An arginine sits in an exposed loop of the target, followed directly by two aspartates and a glutamate. Around this loop lie helices rich in acidic side chains and a strand bearing a pair of valines. The target is a nucleoid-associated protein from Catenulispora, and the binder is an antibody Fv.

Target sequence: MESMESIDFSTNVNALMERIHNQQADIQRIQRELEVMEVVGASRDDEVRVTVRGNGQVVAVDIDESALRENDAYELGQLVKEAVNDGLRRVAEAGSAKFKPMIDAAESAPGI

Starting Fv: VH: QVQLVQSGAEVKKPGSSVKVSCKASGGSFSSHPLSWVRQAPGQGLEYLGYIFSIDGSSNYNEKFKGRVTITADKSTSTAYMELSSLRSEDTAVYYCARRTSGKDSGGTPSYVWGQGTMVTVSS VL: DVVMTQSPLSLPVTLGQPASISCRSSQSLLYSRSNNYLNWFQQRPGQSPRRLIYKASILASGVPDRFSGSGSGTDFTLKISRVEAEDVGVYYCMQDVEFIETFGQGTKLEIK

The two are predicted to dock like this:
């Protein structure tokens, strides 16, 4: 028959392991959500739009036909760069928002 | 062609809030930001902020942060601007406006405006 | 914030004569090598604004070629080669080099 201290230790270890499992499940859920999430970044005047997946992959670039007439290759490259960076910034913001509840919970806990 | 149709005029008391709608039709809805601009009587144009309807992300002129909320409903192609804690100096015509690509507007980029919504704030 | 300053604020013009409106920005509107993100809007009495010029000098669709825009950096000009009765209204410059856009004070064009 285990002592009362042994039972308390085993119960505390089991509770800790359950918390770790729940945190791992939340992380995996958020990662799956990010993998399918898509955001659109755009250049000014909306001449170029870029679709970025939550994992950072660029999956589409849409360039207006007028942008081809109005910009040389250098200027068009600047617009594409702007749209990509806007999309990546939006992905980073969305990812931070999804992870924030976990970060806040970890910062308020006494520590492991 | 892209068209923006706004909700009707409103009369409000100080301290209340107002929510103006802007329904978009024509063109590609989800890839274009929608902006809100106001004009007090006899005054110039003042930018409030914008929203990307595809992800709901928005950004505001610092002057209005904390009082303005811009939202969108993708299923109805409608954007909303809500201004809270109204004062008499908020009396203005409120416009929605949308940048469009040449793909959506016959080959050239455009900046399309709604008809405006008069909001009057008086005691 | 980018401050936009127009002059004149009131512009009485005789029909058939030229008109010129200045716009100055507090910082350069040049995005890269050649793109100046300066717009001109016209607001006729009782109407919503419409865009006349974008990227400082490019005519918007359906705008008569008696309108022209010029300038670079911080100094820009809208010209009407021959004023017509339908040109009555208020003209605004606007910068979109920043995503939070700012307008000039407006120039009221009137027929003498």
């Amino acid at each position: 028959m285990e002592s009362m201290e042994s039972i308390d230790f085993s119960t505390n270890v089991n509770a800790l392991m359950e918390r770790i499992h729940n945190q791992q499940a939340d992380i995996q859920r958020i990662q799956r959500e990010l993998e399918v999430m898509e955001v659109v970044g755009a250049s000014r005047d909306d001449e170029v739009r870029v679709t970025v997946r939550g994992n950072g992959q660029v999956v589409a670039v849409d360039i207006d036909e007028s942008a081809l007439r109005e910009n040389d290759a250098y200027e068009l490259g600047q617009l594409v760069k702007e749209a990509v960076n806007d999309g990546l910034r939006r992905v980073a913001e969305a990812g931070s928002a999804k992870f924030k509840p976990m970060i806040d919970a970890a910062e308020s806990a006494p520590g492991i | 062609q892209v068209q923006l149709v706004q909700s009707g005029a409103e009369v409000k008391k100080p301290g209340s809030s107002v929510k103006v709608s802007c329904k978009a039709s024509g063109g590609s809805f989800s890839s274009h930001p929608l902006s809100w601009v106001r004009q007090a009587p006899g005054q110039g144009l003042e930018y409030l902020g914008y929203i990307f309807s595809i992800d709901g992300s928005s950004n505001y002129n610092e002057k209005f942060k904390g009082r303005v909320t811009i939202t969108a409903d993708k299923s109805t192609s409608t954007a909303y601007m809500e201004l809270s804690s109204l004062r008499s100096e908020d009396t203005a015509v409120y416009y929605c406006a949308r940048r469009t690509s040449g793909k959506d507007s016959g080959g050239t980029p455009s900046y399309v405006w709604g008809q405006g919504t008069m909001v009057t704030v008086s005691s | 914030d980018v401050v936009m300053t127009q002059s004149p604020l009131s512009l009485p013009v005789t029909l058939g004569q030229p008109a010129s409106i200045s716009c100055r920005s507090s910082q350069s509107l040049l995005y890269s090598r050649s793109n100046n993100y300066l717009n001109w809007f016209q607001q006729r009495p009782g109407q919503s604004p419409r865009r006349l010029i974008y990227k400082a000098s490019i005519l918007a669709s359906g705008v008569p070629d008696r309108f022209s825009g010029s300038g670079s950096g911080t100094d820009f000009t809208l010209k009407i080669s021959r004023v017509e009765a339908e040109d009555v209204g208020v003209y605004y410059c606007m910068q979109d080099v920043e995503f939070i856009e700012t307008f000039g004070q407006g120039t009221k064009l009137e027929i003498k």

Every structure and effect described here is predicted, and none comes from a measurement. Numbering runs sequentially along each chain and follows no antibody scheme. Binder residues are marked heavy or light, and unmarked residues belong to the target. Each variant is built on the best design so far, called the template, and is compared with it.

## Variant 1: heavy 57 and light 33

Tryptophan goes in place of heavy Ser57, which hydrogen bonds to Arg90, and valine in place of light Arg33, which lies against Tyr74 and bonds to Glu75 through its backbone. Predicted affinity decreases, and the starting design remains the template.

The model cannot place this variant reliably, so its contacts are unknown. Added bulk near Arg90 or the loss of a positive charge beside an acidic helix could each be responsible.

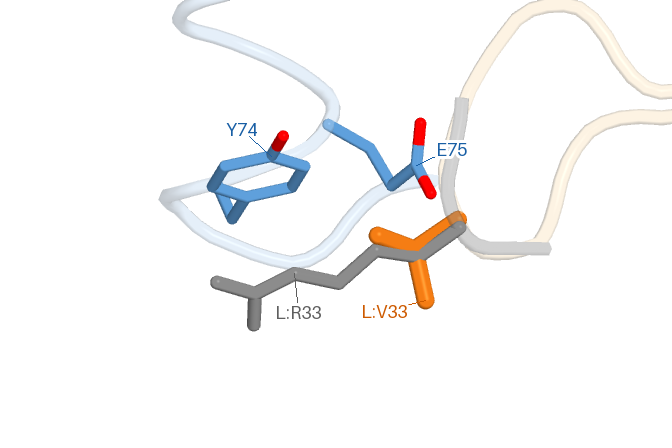
Valine in place of light Arg33, overlaid on the template's pose near Tyr74 and Glu75, with the old side chain gray, the new one orange and target residues blue. In every panel, a dashed line is a polar contact in that particular model; the discussion ignores those that don't recur across predictions.

## Variant 2: light 31

Aspartate goes in place of light Tyr31, whose ring in CDR-L1 rests against Arg44 and Glu82. The variant is expected to be a weaker binder and is dropped.

No dependable binding geometry emerges. Aspartate could in principle pair with Arg44, but it probably gives up the ring's packing while bringing a negative charge close to Glu82.

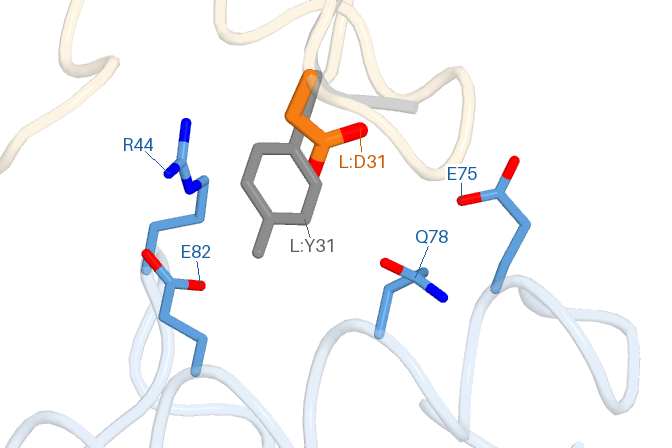
Aspartate in place of light Tyr31, overlaid on the template's pose with Arg44, Glu75, Gln78 and Glu82.

## Variant 3: heavy 54 and light 34

This variant has threonine in place of heavy Ile54, which touches Val40, and asparagine in place of light Ser34, which hydrogen bonds to Glu75 through both backbone and side chain. Predicted affinity is about unchanged, so the template stays.

Heavy Thr54 trades the nonpolar contact for a hydrogen bond to Arg90. Light Asn34 keeps the backbone bond, while its side chain only leans on Glu75. Elsewhere, new hydrogen bonds include light Tyr37 to Glu82 and the backbone of light Asp96 to Arg44. Gains and losses may simply cancel.

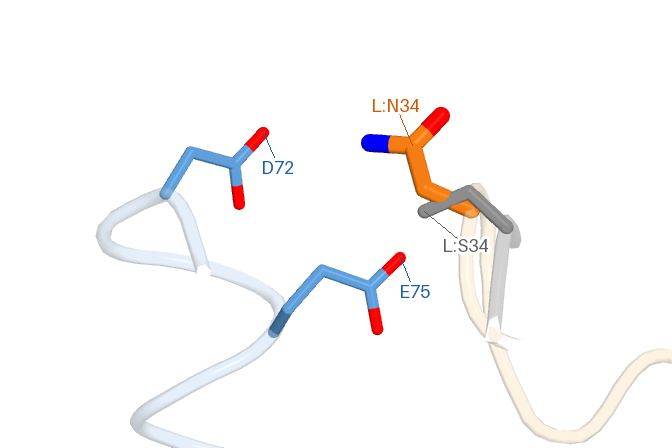
Asparagine in place of light Ser34, with Asp72 and Glu75.

## Variant 4: light 96

The swap is serine in place of light Asp96, a CDR-L3 residue whose carboxylate sits close to that of Asp45. Predicted affinity increases, and light Ser96 enters the template.

The serine's backbone bonds to Arg44, heavy Arg99 settles against that same arginine, and light Tyr37 reaches Glu82. Similar hydrogen bonds appear in variant 3 without a net benefit, so the likelier cause is relief of the repulsion with Asp45.

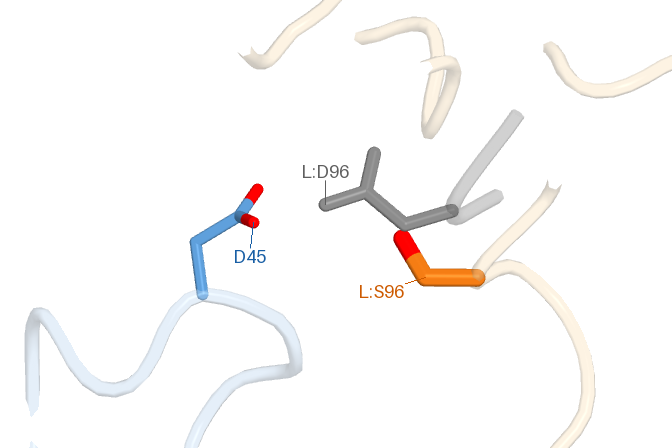
Serine in place of light Asp96, beside Asp45.

## Variant 5: light 55

Glycine goes in place of light Lys55, which forms a salt bridge from CDR-L2 to Glu47. The predicted effect is negative, and the lysine is retained.

The modelled complex is too uncertain to read. Losing the charge pair is the simplest explanation, though glycine may also loosen the loop.

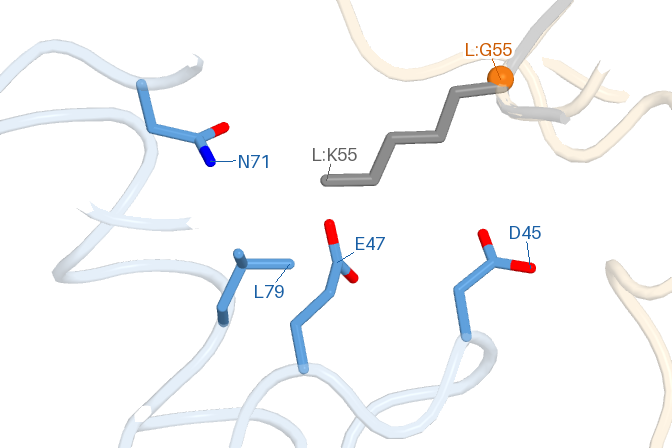
Glycine in place of light Lys55, overlaid on the template's pose with Asp45, Glu47, Asn71 and Leu79.

## Variant 6: heavy 99

Phenylalanine goes in place of heavy Arg99 in CDR-H3. The arginine forms a salt bridge with Asp45, bonds to the backbone of Arg44 and lies along the loop from Arg44 to Asp46. The variant scores about level with the template and is not carried forward.

The ring covers Asp45 and Asp46. Light Tyr37 switches its hydrogen bond from Glu82 to Glu47, and heavy Pro109 meets Ser66. The salt bridge appears replaceable, perhaps because packing and these small rearrangements make up for it.

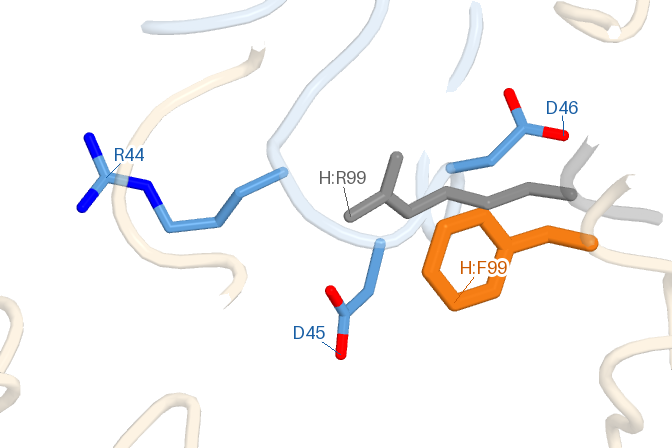
Phenylalanine in place of heavy Arg99, with Arg44, Asp45 and Asp46.

## Variant 7: heavy 50 and light 35

Here tryptophan stands in place of heavy Tyr50, which only grazes Arg90, and tyrosine in place of light Asn35, which hydrogen bonds to Glu75. By the model, this variant is far less likely to bind, and neither swap is kept.

It has no trustworthy placement on the target. Both swaps add bulk, so crowding is plausible, but the two cannot be judged separately.

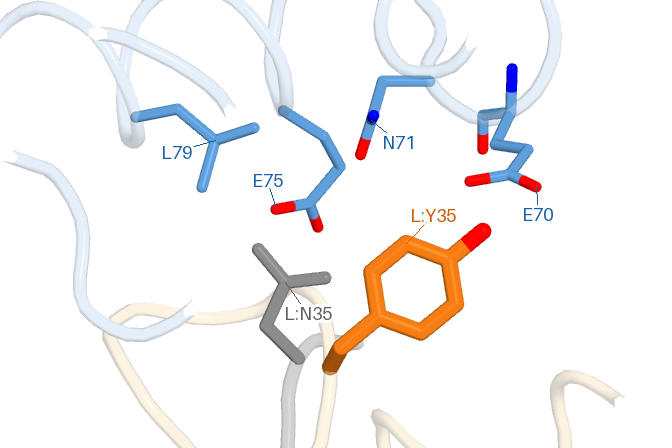
Tyrosine in place of light Asn35, overlaid on the template's pose with Glu70, Asn71, Glu75 and Leu79.

## Variant 8: light 34 and light 96

Asparagine again goes in place of light Ser34, a hydrogen-bond partner of Glu75, now with threonine in place of light Ser96, whose backbone bonds to Arg44. The predicted effect is neutral, and the template keeps both serines.

Light Asn34 holds Glu75 through its backbone alone, while light Thr96 touches Asp45 and hydrogen bonds to it. Heavy Arg99 loses its hold on Arg44. Uncharged polar residues of modest size seem tolerated at both sites, although opposing effects could be hidden in the pair.

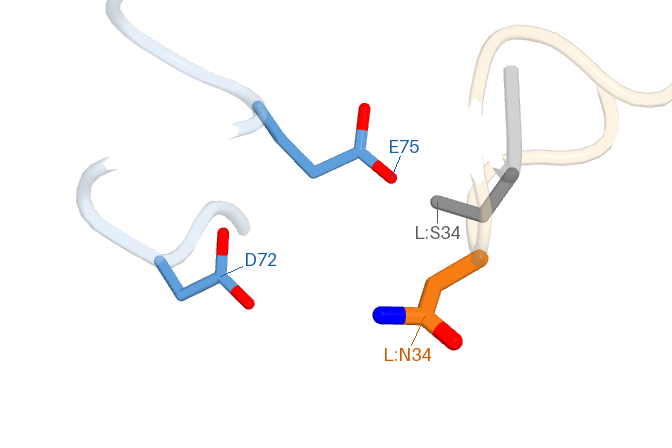
Asparagine in place of light Ser34, near Asp72 and Glu75.

## Variant 9: heavy 52 and light 32

Leucine goes in place of heavy Phe52, which lies against Arg90, and phenylalanine in place of light Ser32, which bonds to Glu75 and touches Gln78. Predicted affinity decreases sharply, and the template stands.

The model settles on no convincing complex. A large ring may not fit where the serine meets the helix, and leucine lacks the flat face that suits packing with arginine. Either swap could account for the drop.

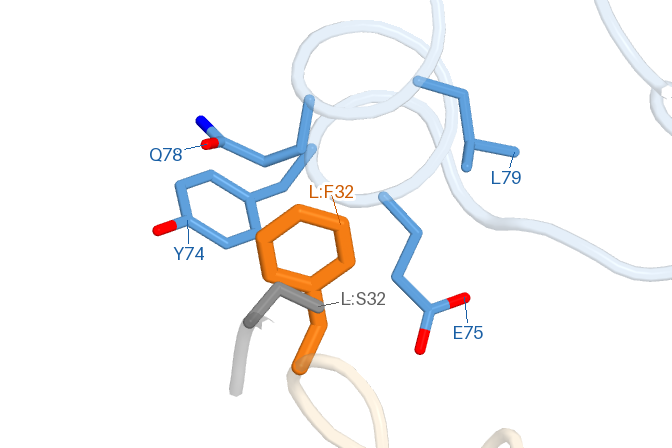
Phenylalanine in place of light Ser32, overlaid on the template's pose with Tyr74, Glu75, Gln78 and Leu79.

## Variant 10: heavy 54 and light 99

The swaps are leucine in place of heavy Ile54, which contacts Val40, and histidine in place of light Phe99, which rests on Arg44 and Asp86. This variant is expected to be a stronger binder, and both swaps join the template.

Heavy Leu54 spans Val39 and Val40, whereas light His99 makes only slight contact with Asp86. Heavy Arg99 leaves Arg44 and gains a salt bridge to Asp46. Wider coverage of the valines may help, as may a more polar ring near charged residues, but neither swap is isolated.

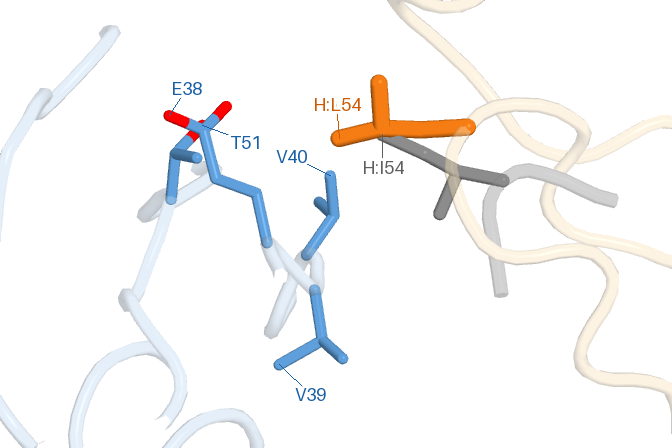
Leucine in place of heavy Ile54, with Glu38, Val39, Val40 and Thr51.

## Variant 11: heavy 99

Proline goes in place of heavy Arg99, which now forms salt bridges with Asp45 and Asp46. Predicted affinity hardly moves, and the arginine stays.

The proline sits against Asp46, and heavy His32 gains a hydrogen bond to that residue. As in variant 6, the positive charge seems dispensable here, possibly because the salt bridges barely repay the cost of stripping water from the charged groups.

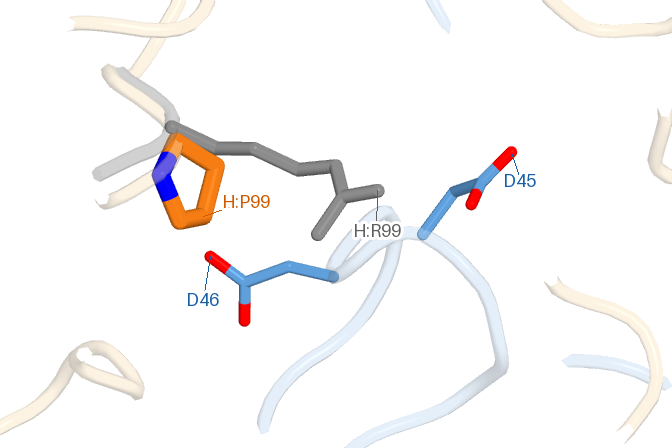
Proline in place of heavy Arg99, with Asp45 and Asp46.

## Variant 12: heavy 54

Valine goes in place of heavy Leu54, which covers Val39 and Val40. The variant scores about the same as the template, which keeps its leucine.

The shorter side chain reaches only Val40. Contact with Val39 therefore seems to matter little, which suggests, without proving it, that light His99 contributes to the gain in variant 10.

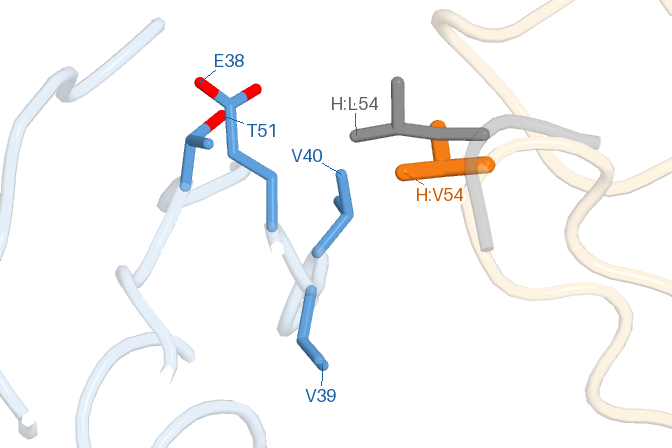
Valine in place of heavy Leu54, with Glu38, Val39, Val40 and Thr51.

## Variant 13: heavy 31 and heavy 99

Leucine goes in place of heavy Ser31, whose backbone bonds to Arg49, and tyrosine in place of heavy Arg99, the charged partner of Asp45 and Asp46. The predicted effect is positive, and both swaps are carried forward.

Heavy Tyr99 lies over both aspartates and hydrogen bonds to Asp45, while heavy His32 bonds to Asp46. Heavy Leu31 merely brushes Val40, Arg49 and Asp62. Tyrosine offers the packing of phenylalanine plus a hydroxyl suited to a carboxylate, which could explain the gain, but the leucine's share is unknown.

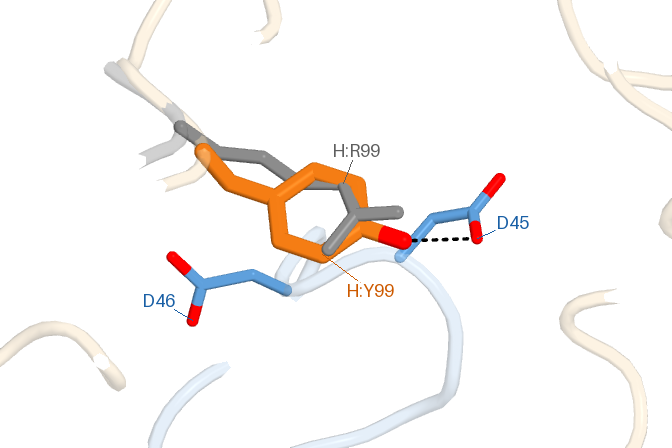
Tyrosine in place of heavy Arg99, with Asp45 and Asp46.

## Variant 14: light 96

The swap is glycine in place of light Ser96, which in the current template hydrogen bonds to Asp45. The variant scores above the template in the prediction and replaces it.

Glycine has almost no contact with Asp45. Light Tyr37 now lies against Glu47 and light Arg33 forms a salt bridge with Asp72, while some hydrogen bonds to Glu75 and Arg90 disappear. These contacts do not clearly explain the gain. Extra room or backbone freedom may let neighbouring residues fit the acidic loop better.

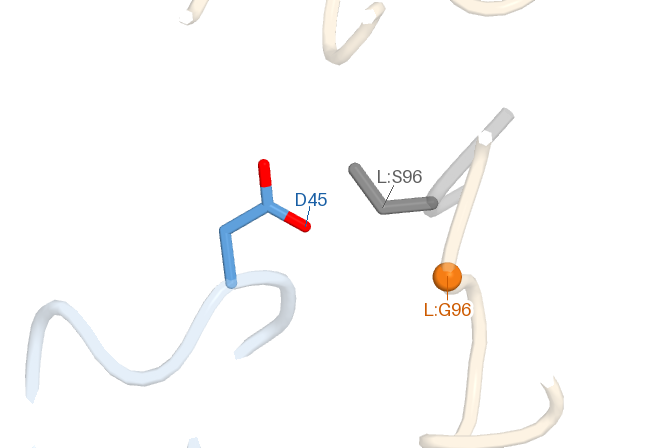
Glycine in place of light Ser96, beside Asp45.

## Variant 15: light 31

Aspartate goes in place of light Tyr31 again. In this template the tyrosine contacts Arg44, Gln78, Leu79 and Glu82, and bonds to the backbone of Gln78. The variant is expected to be a much weaker binder and is discarded.

Its position on the target cannot be established. As in variant 2, a short acid probably cannot replace a ring that spans loop and helix, especially next to Glu82.

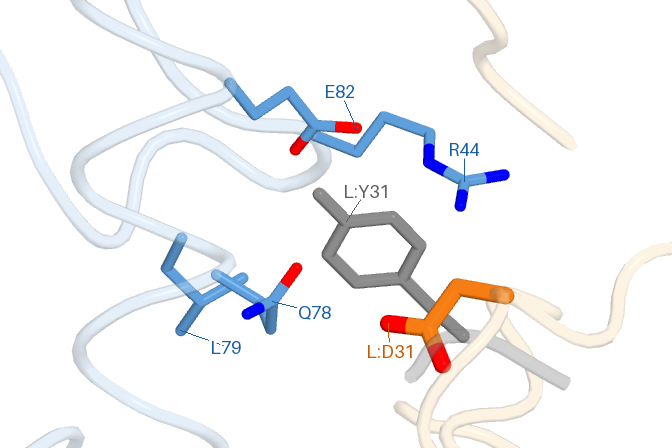
Aspartate in place of light Tyr31, overlaid on the template's pose with Arg44, Gln78, Leu79 and Glu82.

## Variant 16: light 39

Tyrosine goes in place of light Asn39, which hydrogen bonds to Asp45. Predicted affinity decreases steeply, and the asparagine stays.

The tyrosine still bonds to Asp45 and adds packing there, so the local contacts do not explain the loss. Further away, heavy His32, heavy Pro33 and heavy Tyr50 lose contacts with Arg49, Asp46 and Arg90, respectively. The larger side chain may shift the target away from the heavy chain.

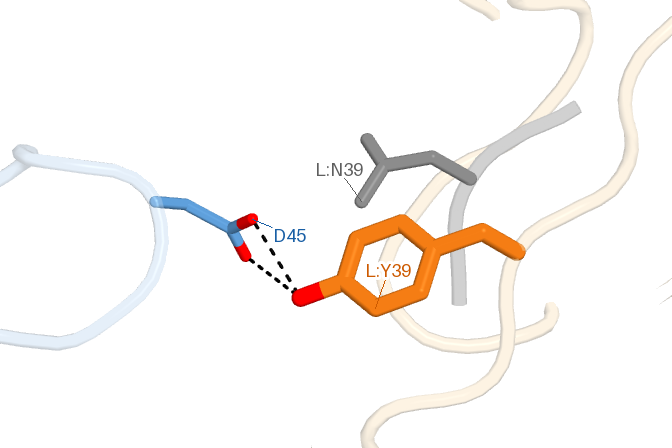
Tyrosine in place of light Asn39, beside Asp45.

## The resulting design

Variant 14 is the best design overall, with predicted affinity far above that of the start and an interface modelled with moderate confidence. It carries heavy Leu31, heavy Leu54, heavy Tyr99, light Gly96 and light His99.

Final Fv: VH: QVQLVQSGAEVKKPGSSVKVSCKASGGSFSLHPLSWVRQAPGQGLEYLGYIFSLDGSSNYNEKFKGRVTITADKSTSTAYMELSSLRSEDTAVYYCARYTSGKDSGGTPSYVWGQGTMVTVSS VL: DVVMTQSPLSLPVTLGQPASISCRSSQSLLYSRSNNYLNWFQQRPGQSPRRLIYKASILASGVPDRFSGSGSGTDFTLKISRVEAEDVGVYYCMQGVEHIETFGQGTKLEIK

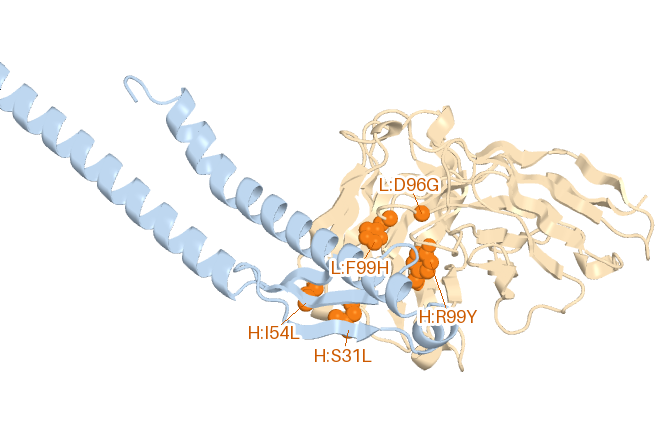
The whole final complex, with the target pale blue, the binder pale orange and side chains that differ from the start as orange spheres.

## What the target favors

Around the loop from Arg44 to Glu47, the predictions favor a close fit made largely of uncharged side chains. Light 96 does best as glycine and worst as aspartate, and light 39 does much better as asparagine than as tyrosine. Heavy 99 needs no positive charge, and in the best design its tyrosine covers Asp45 and Asp46. Charge does appear useful at light Lys55, which pairs with Glu47 and Glu70.

Along the helices, the predictions favor the ring of light Tyr31 between Arg44 and Glu82, with small polar residues at light 32, 34 and 35 near Glu75 and Gln78. Light Arg33 pairs with Asp72, and light His99 bonds to Asp86 and the backbone of Ala42. In CDR-H2, heavy Tyr50, heavy Phe52 and heavy Ser57 gather around Arg90, while heavy 54 accepts either leucine or valine against Val40.

The predictions disfavor acidic side chains facing Asp45 or Glu82, removal of the lysine at light 55, and a large ring at light 39. Rings at light 32, light 35 and heavy 57 also look risky, although that evidence comes only from paired swaps.